Fitting a nanobody to a helical face of EngB

A surface that mixes oily and charged side chains poses a double problem: a binder must cover the nonpolar groups without burying charges that lack partners. A largely helical face of the probable GTP-binding protein EngB from Thermoanaerobacter pseudethanolicus presented this problem to a 123-residue nanobody. All structures and binding effects described here were computed, and none was measured.

Target sequence: MKIKTVEFARSAFNEEQYPKDNLPQIVIVGRSNVGKSTLINTVLNRKNLAKTSSRPGKTRGINFYLINNKFYLVDLPGYGYAKVSKEMKKQWAHNIETFLNTSQNLRHGLFLIDIRRNPTEDDFLMINWFKHKNLPFTVVLTKADKVNKSESRKAVEDICKIFKINREEVIIFSALEKMGVSQVLSIFEKYA

Starting nanobody: EVQLVESGGGLVQPGGSLRLSCAASGFPLSLYRMSWVRQAPGKGLEWIGRISVRGRTKYNPSLESLVTISRDNSKNTLYLQMNSLRAEDTATYYCARMELFGAGDDIDDLDYWGQGTTVTVSS

A model of the two together, with the target as the first chain:
Amino acid sequence: MKIKTVEFARSAFNEEQYPKDNLPQIVIVGRSNVGKSTLINTVLNRKNLAKTSSRPGKTRGINFYLINNKFYLVDLPGYGYAKVSKEMKKQWAHNIETFLNTSQNLRHGLFLIDIRRNPTEDDFLMINWFKHKNLPFTVVLTKADKVNKSESRKAVEDICKIFKINREEVIIFSALEKMGVSQVLSIFEKYA
Amino acid sequence: EVQLVESGGGLVQPGGSLRLSCAASGFPLSLYRMSWVRQAPGKGLEWIGRISVRGRTKYNPSLESLVTISRDNSKNTLYLQMNSLRAEDTATYYCARMELFGAGDDIDDLDYWGQGTTVTVSS
């Protein structure tokens, strides 16, 4: 897919703020600091489009990016950040649960996991939501420039075994080396 | 609507065993971490343990030799097996759902509770 236009459409903090058109949605999910913002900017060929929270302790909304006026790339707030209040964690959980339960146009999930780390319980929880809803998903192993080819092959094998998925449902990604960009764009082409 | 209904409580002799059940409805049990909590008469709430979405358990250290938490996702049911029961284990037993991304072994992370089932350990 060629990315012709990219527009930040909105940030939603509740269901009333979700887009009301019927455009397809592809969601990006991952732990804080997994490289989600960097992936978004790299794949969309934009600088500073997706940002980490600029204020510690502030609730982040669900960000909707309109791509080619045809579909939304949906950036969910990162989970697992230890330096936030219990009440903020509850609000994050509520917002994500509401989105996952009420979205009618969600077509695919990109689940980002740092290639050097084992999946967390929260990663399983999020993937299990997609499995429960019978929605297809792809695991994106980020920061692949930090490992050699042997380590990369092992990580893919481990992910396939752990989540019971095929190799074609895994993408090896590096923003630094621009590795995996065309594969992510192919997901957009297939599910948008 | 989210509902949790405990059952299996009753009178049991000291040294006996009992299995409590918690039937969940309104949500898939497999998507949430789940906990058991108890309250002895006139006492505060005591966290017993939890089970993760992967089936990993963690227990209150003072109780871990006495209890086992399990679940059957196909029946949407959570279980608490209790062994070698003592008079001090007399309490109302609650199952509770942990909120999404709840991080701790803390009662404050529990968003929905059952009505409880009473266990009496007496001769």

Numbering ran sequentially along each chain, not by an antibody scheme. A script chose the swaps and made each mutant from the best design so far, the working design.

In the mutant R54Y/D108Q, both original residues had formed salt bridges: R54 in CDR2 with target E121, and D108 in CDR3 with target K86. R54 had also rested against target F124. When binding was modelled, the result was a loss relative to the starting design. No reliable bound arrangement emerged, so the cost of removing the charges could only be inferred.

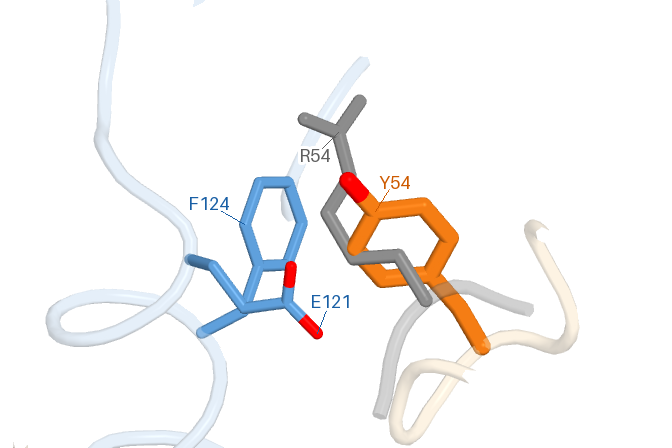
R54Y beside target E121 and F124, with the old side chain gray, the new one orange and target residues blue. Here and below, any dashes link polar atoms that lie close in one sampled model; the discussion ignores those that don't recur across predictions.

P28A/S30I altered CDR1, where P28 had leaned on target H132 and S30 had grazed target N128. With these swaps introduced, predicted binding improved, and the mutant became the working design. A28 only brushed target H132, I30 lightly touched target N128 and H132, and binder V53 gained contact with target F124. The loop may have settled more favorably, but neither swap could be credited alone.

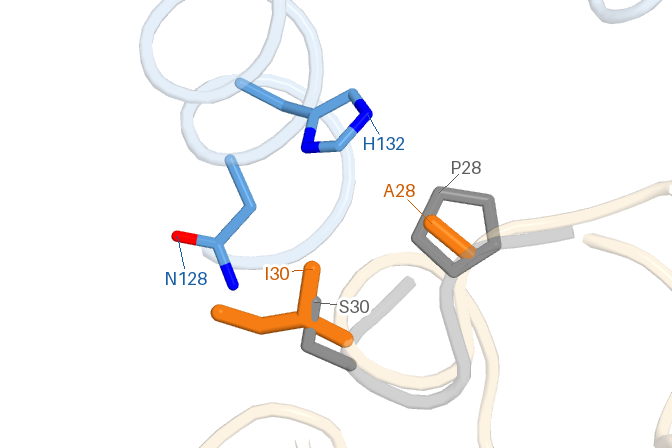
P28A/S30I beside target N128 and H132.

S52R/L100Y replaced a CDR2 serine hydrogen-bonded to target E121 and a CDR3 leucine nestled among target A93, I96, E97 and L125. The model suggested far lower affinity than before. It could not place the mutant with confidence. Both swaps added bulk at close contacts, making crowding a plausible cause.

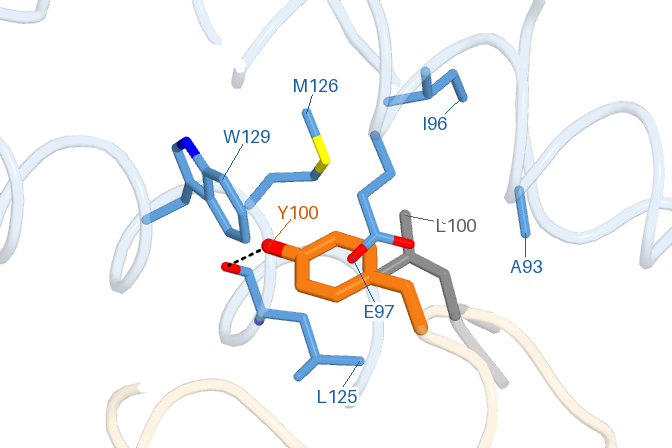
L100Y among target A93, I96, E97, L125, M126 and W129.

I30S/M98E changed I30, which had skimmed target N128 and H132, and M98 in CDR3, which had no steady partner. Predicted affinity was compromised. S30 grazed only target N128, E98 made no lasting contact, and binder L100 lost its packing against target A93 and I96. Reversing the earlier swap or adding a charge near the base of CDR3 might have shifted the loops.

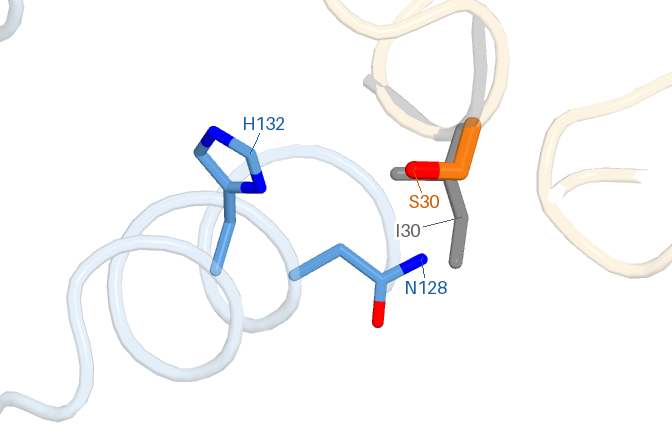
I30S beside target N128 and H132.

M98P/I107P placed prolines at two CDR3 positions that had made no steady target contact. This mutant was predicted to bind more tightly and became the working design. Neither proline engaged the target, but binder D109 now lay against target K86 and binder D111 formed a salt bridge with target K90, although binder E99 sat near the like-charged target E97. Because proline restricts the backbone, the gain plausibly came through loop shape.

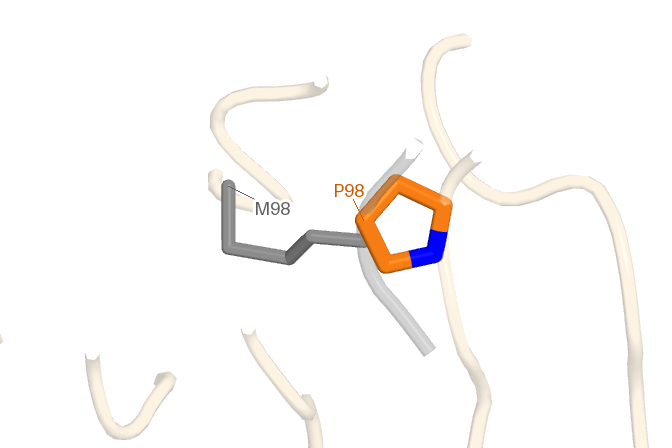
M98P, with no target residue close enough to be drawn.

R33A/R56I removed two arginines: R33 in CDR1 had formed a salt bridge with target D122, while R56 in CDR2 had only just reached target E121. Computed binding showed a loss against the working design. A33 had no steady partner, whereas I56 kept the glancing contact. The missing salt bridge was therefore the likelier cause.

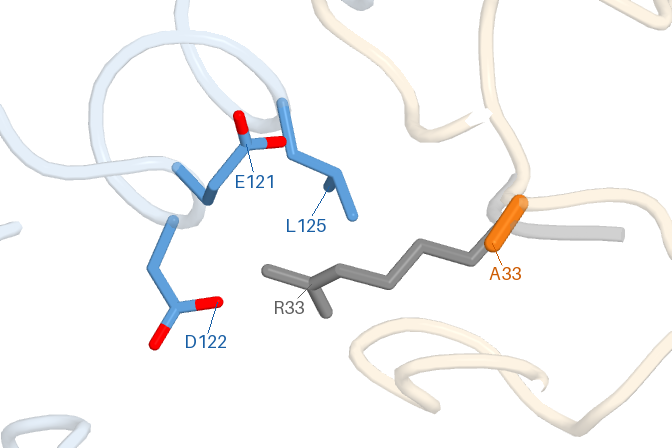
R33A beside target E121, D122 and L125.

In R54K/D108L, the old arginine had lain across target E121 and F124, and the aspartate had shared a backbone hydrogen bond with target K90. Introducing the pair weakened predicted binding. K54 retained only target F124, L108 scarcely met target K90, and binder D106 lost its salt bridge to target K86. Keeping a positive charge at position 54 seemed insufficient, although the swap at 108 could equally have been responsible.

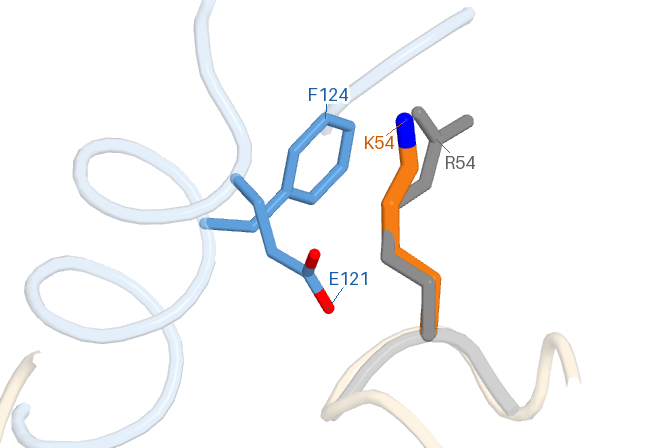
R54K beside target E121 and F124.

R33A/V53I changed the partner of target D122 together with a CDR2 valine that had rested on target F124 and L125. The model left affinity lower than before. I53 added contact with target E121, but binder S52 lost its hydrogen bond to that residue, and A33 found no steady partner. Extra packing apparently did not repay the lost polar interactions.

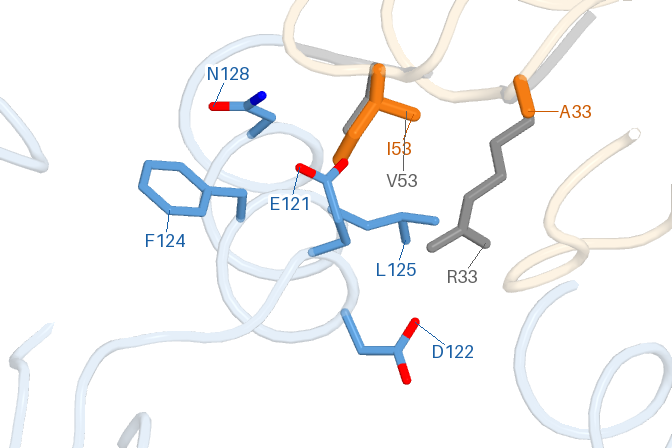
R33A/V53I beside target E121, D122, F124, L125 and N128.

R33K/L100V shortened both the arginine paired with target D122 and the leucine lying against target E97 and L125. Predicted affinity was severely compromised. K33 only grazed target E121 and D122, while V100 met target A93, L125 and W129 but not E97. Lysine probably lacked the reach and hydrogen-bonding geometry of arginine, and the altered packing of valine may have compounded the loss. Swaps within a chemical class could thus be costly.

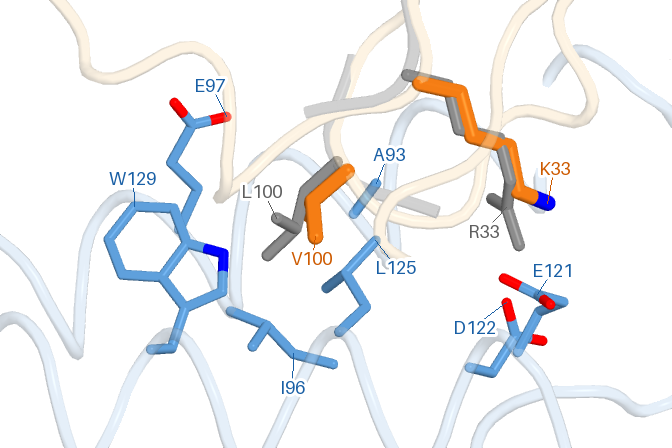
R33K/L100V among target A93, I96, E97, E121, D122, L125 and W129.

R33A/D105N combined removal of the arginine at target D122 with a swap of D105, a CDR3 residue without a steady contact. The mutant was predicted to bind more loosely. Neither new residue held on to the target. With position 105 uninvolved both before and after, this result pointed most directly to the value of the salt bridge.

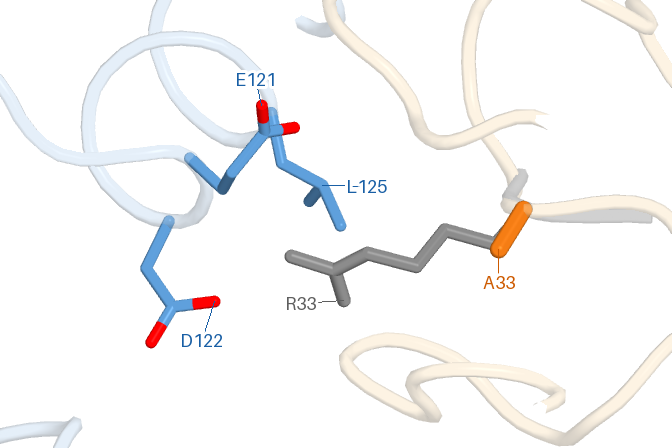
R33A near target E121, D122 and L125.

R33N/V53T put neutral polar side chains where R33 had paired with target D122 and V53 had covered target F124 and L125. With both in place, modelled binding fell below that of the working design. N33 made no stable contact, and T53 kept target L125 and gained a backbone hydrogen bond to N128 but lost F124. A short amide appeared to be no substitute for arginine.

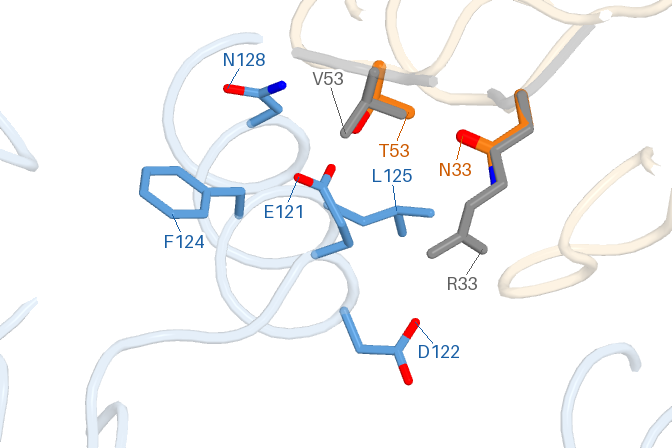
R33N/V53T beside target E121, D122, F124, L125 and N128.

V53I/E99M changed the valine on target F124 and L125 and the CDR3 glutamate near target E97. Once these swaps were made, predicted binding stayed about the same, and the working design was retained. M99 packed against target K89, K90 and A93, while I53 exchanged target F124 for E121, and binder S52 again lost its hydrogen bond. Relief of charge repulsion may have been offset by a poorer fit in CDR2.

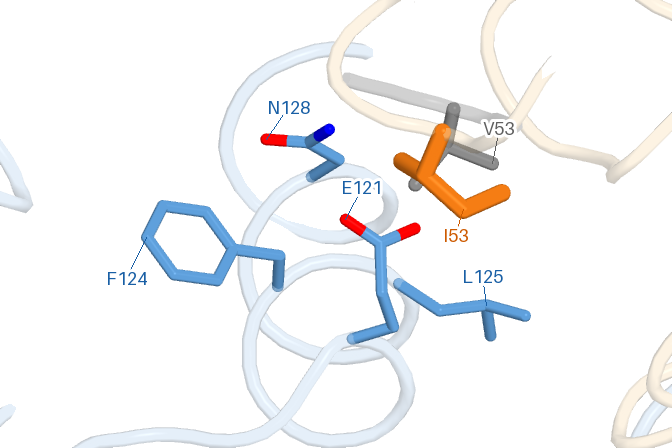
V53I beside target E121, F124, L125 and N128.

E99M/D109E replaced the same glutamate near target E97 and lengthened D109, which had formed a salt bridge with target K86. The model indicated higher affinity, and this mutant became the working design. M99 again lay along target K89, K90 and A93. E109 only brushed target K86, K89 and K90, but binder D108 gained a salt bridge to K86. Methionine plausibly removed a repulsion while covering the nonpolar stems of the lysines, though its effect was never isolated.

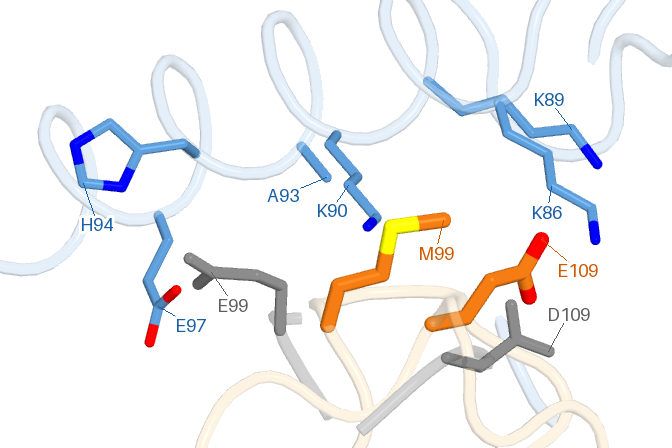
E99M/D109E beside target K86, K89, K90, A93, H94 and E97.

In Y32H/L100Y, the CDR1 tyrosine had hydrogen-bonded to target E97 and touched W129, and the leucine had sat among target I96, E97, L125 and W129. Predicted affinity was reduced. H32 hardly reached target E97, while Y100 gained the target's own L100 and M126 but lost W129. The missing hydrogen bond, or a polar ring in largely oily surroundings, could have explained the decline.

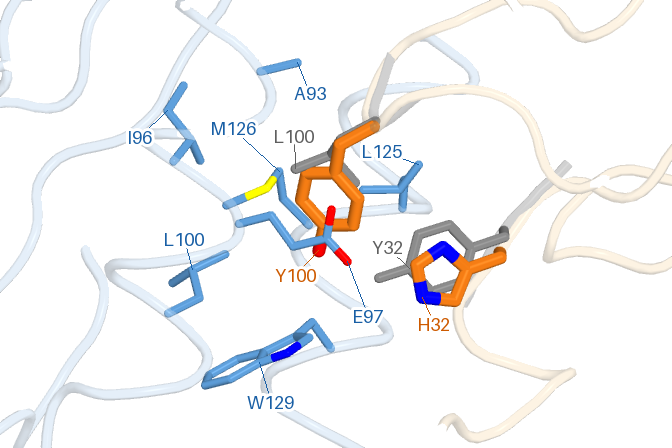
Y32H/L100Y among target A93, I96, E97, L100, L125, M126 and W129.

L31A/D106W replaced a CDR1 leucine spanning target N128, W129 and H132 and a CDR3 aspartate paired with target K86. This mutant was expected to bind more loosely. A31 kept only target W129, W106 found no steady partner, and binder D108 also lost its salt bridge to target K86. Reduced packing and lost charge pairing probably both contributed.

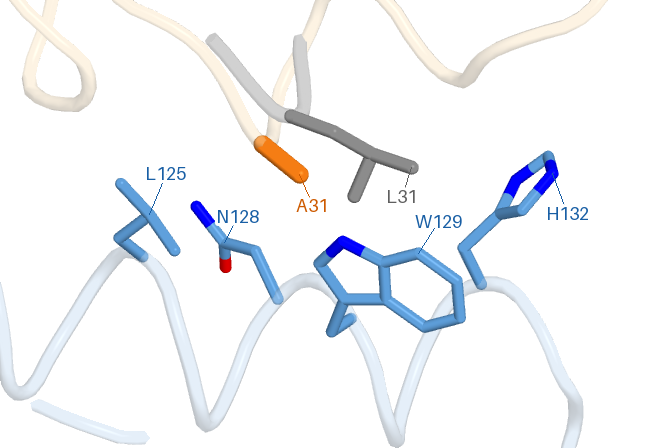
L31A beside target L125, N128, W129 and H132.

The best design overall carried P28A/S30I/M98P/E99M/I107P/D109E. It was predicted to bind far better than the starting nanobody, with a confidently modelled interface.

Final nanobody: EVQLVESGGGLVQPGGSLRLSCAASGFALILYRMSWVRQAPGKGLEWIGRISVRGRTKYNPSLESLVTISRDNSKNTLYLQMNSLRAEDTATYYCARPMLFGAGDDPDELDYWGQGTTVTVSS

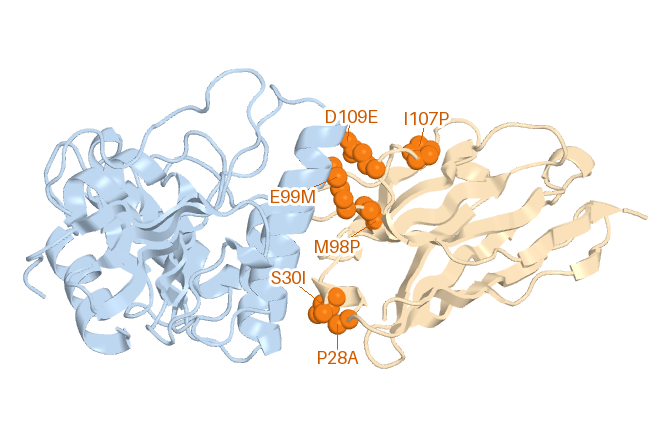
The final complex, with the target pale blue, the binder pale orange and side chains that differ from the start as orange spheres.

The predictions favored a binder with a nonpolar center and matched charges around it. Binder L100 and F101 formed that center, the leucine against target I96, L125 and W129, and the phenylalanine against target Y79, W92, L125 and M126. Binder L31, V53 and M99 extended the nonpolar cover, and R54 lay over target E121 and F124. Among the target's acids, D122 was best served by arginine at binder position 33, E121 took a hydrogen bond from the small S52, and E97 paired with binder Y32 and R97. Target K86 was met by aspartates at binder positions 106 and 108. Alanine at 28 with isoleucine at 30 was also favored, as were prolines at 98 and 107.

The predictions argued against replacing binder R33, resizing L100, trimming L31 or Y32, enlarging S52, stripping the acids that faced target K86, or keeping an acid at binder position 99. Because swaps always came in pairs, and binder R97 and F101 were never varied, these preferences for individual positions remained inferences.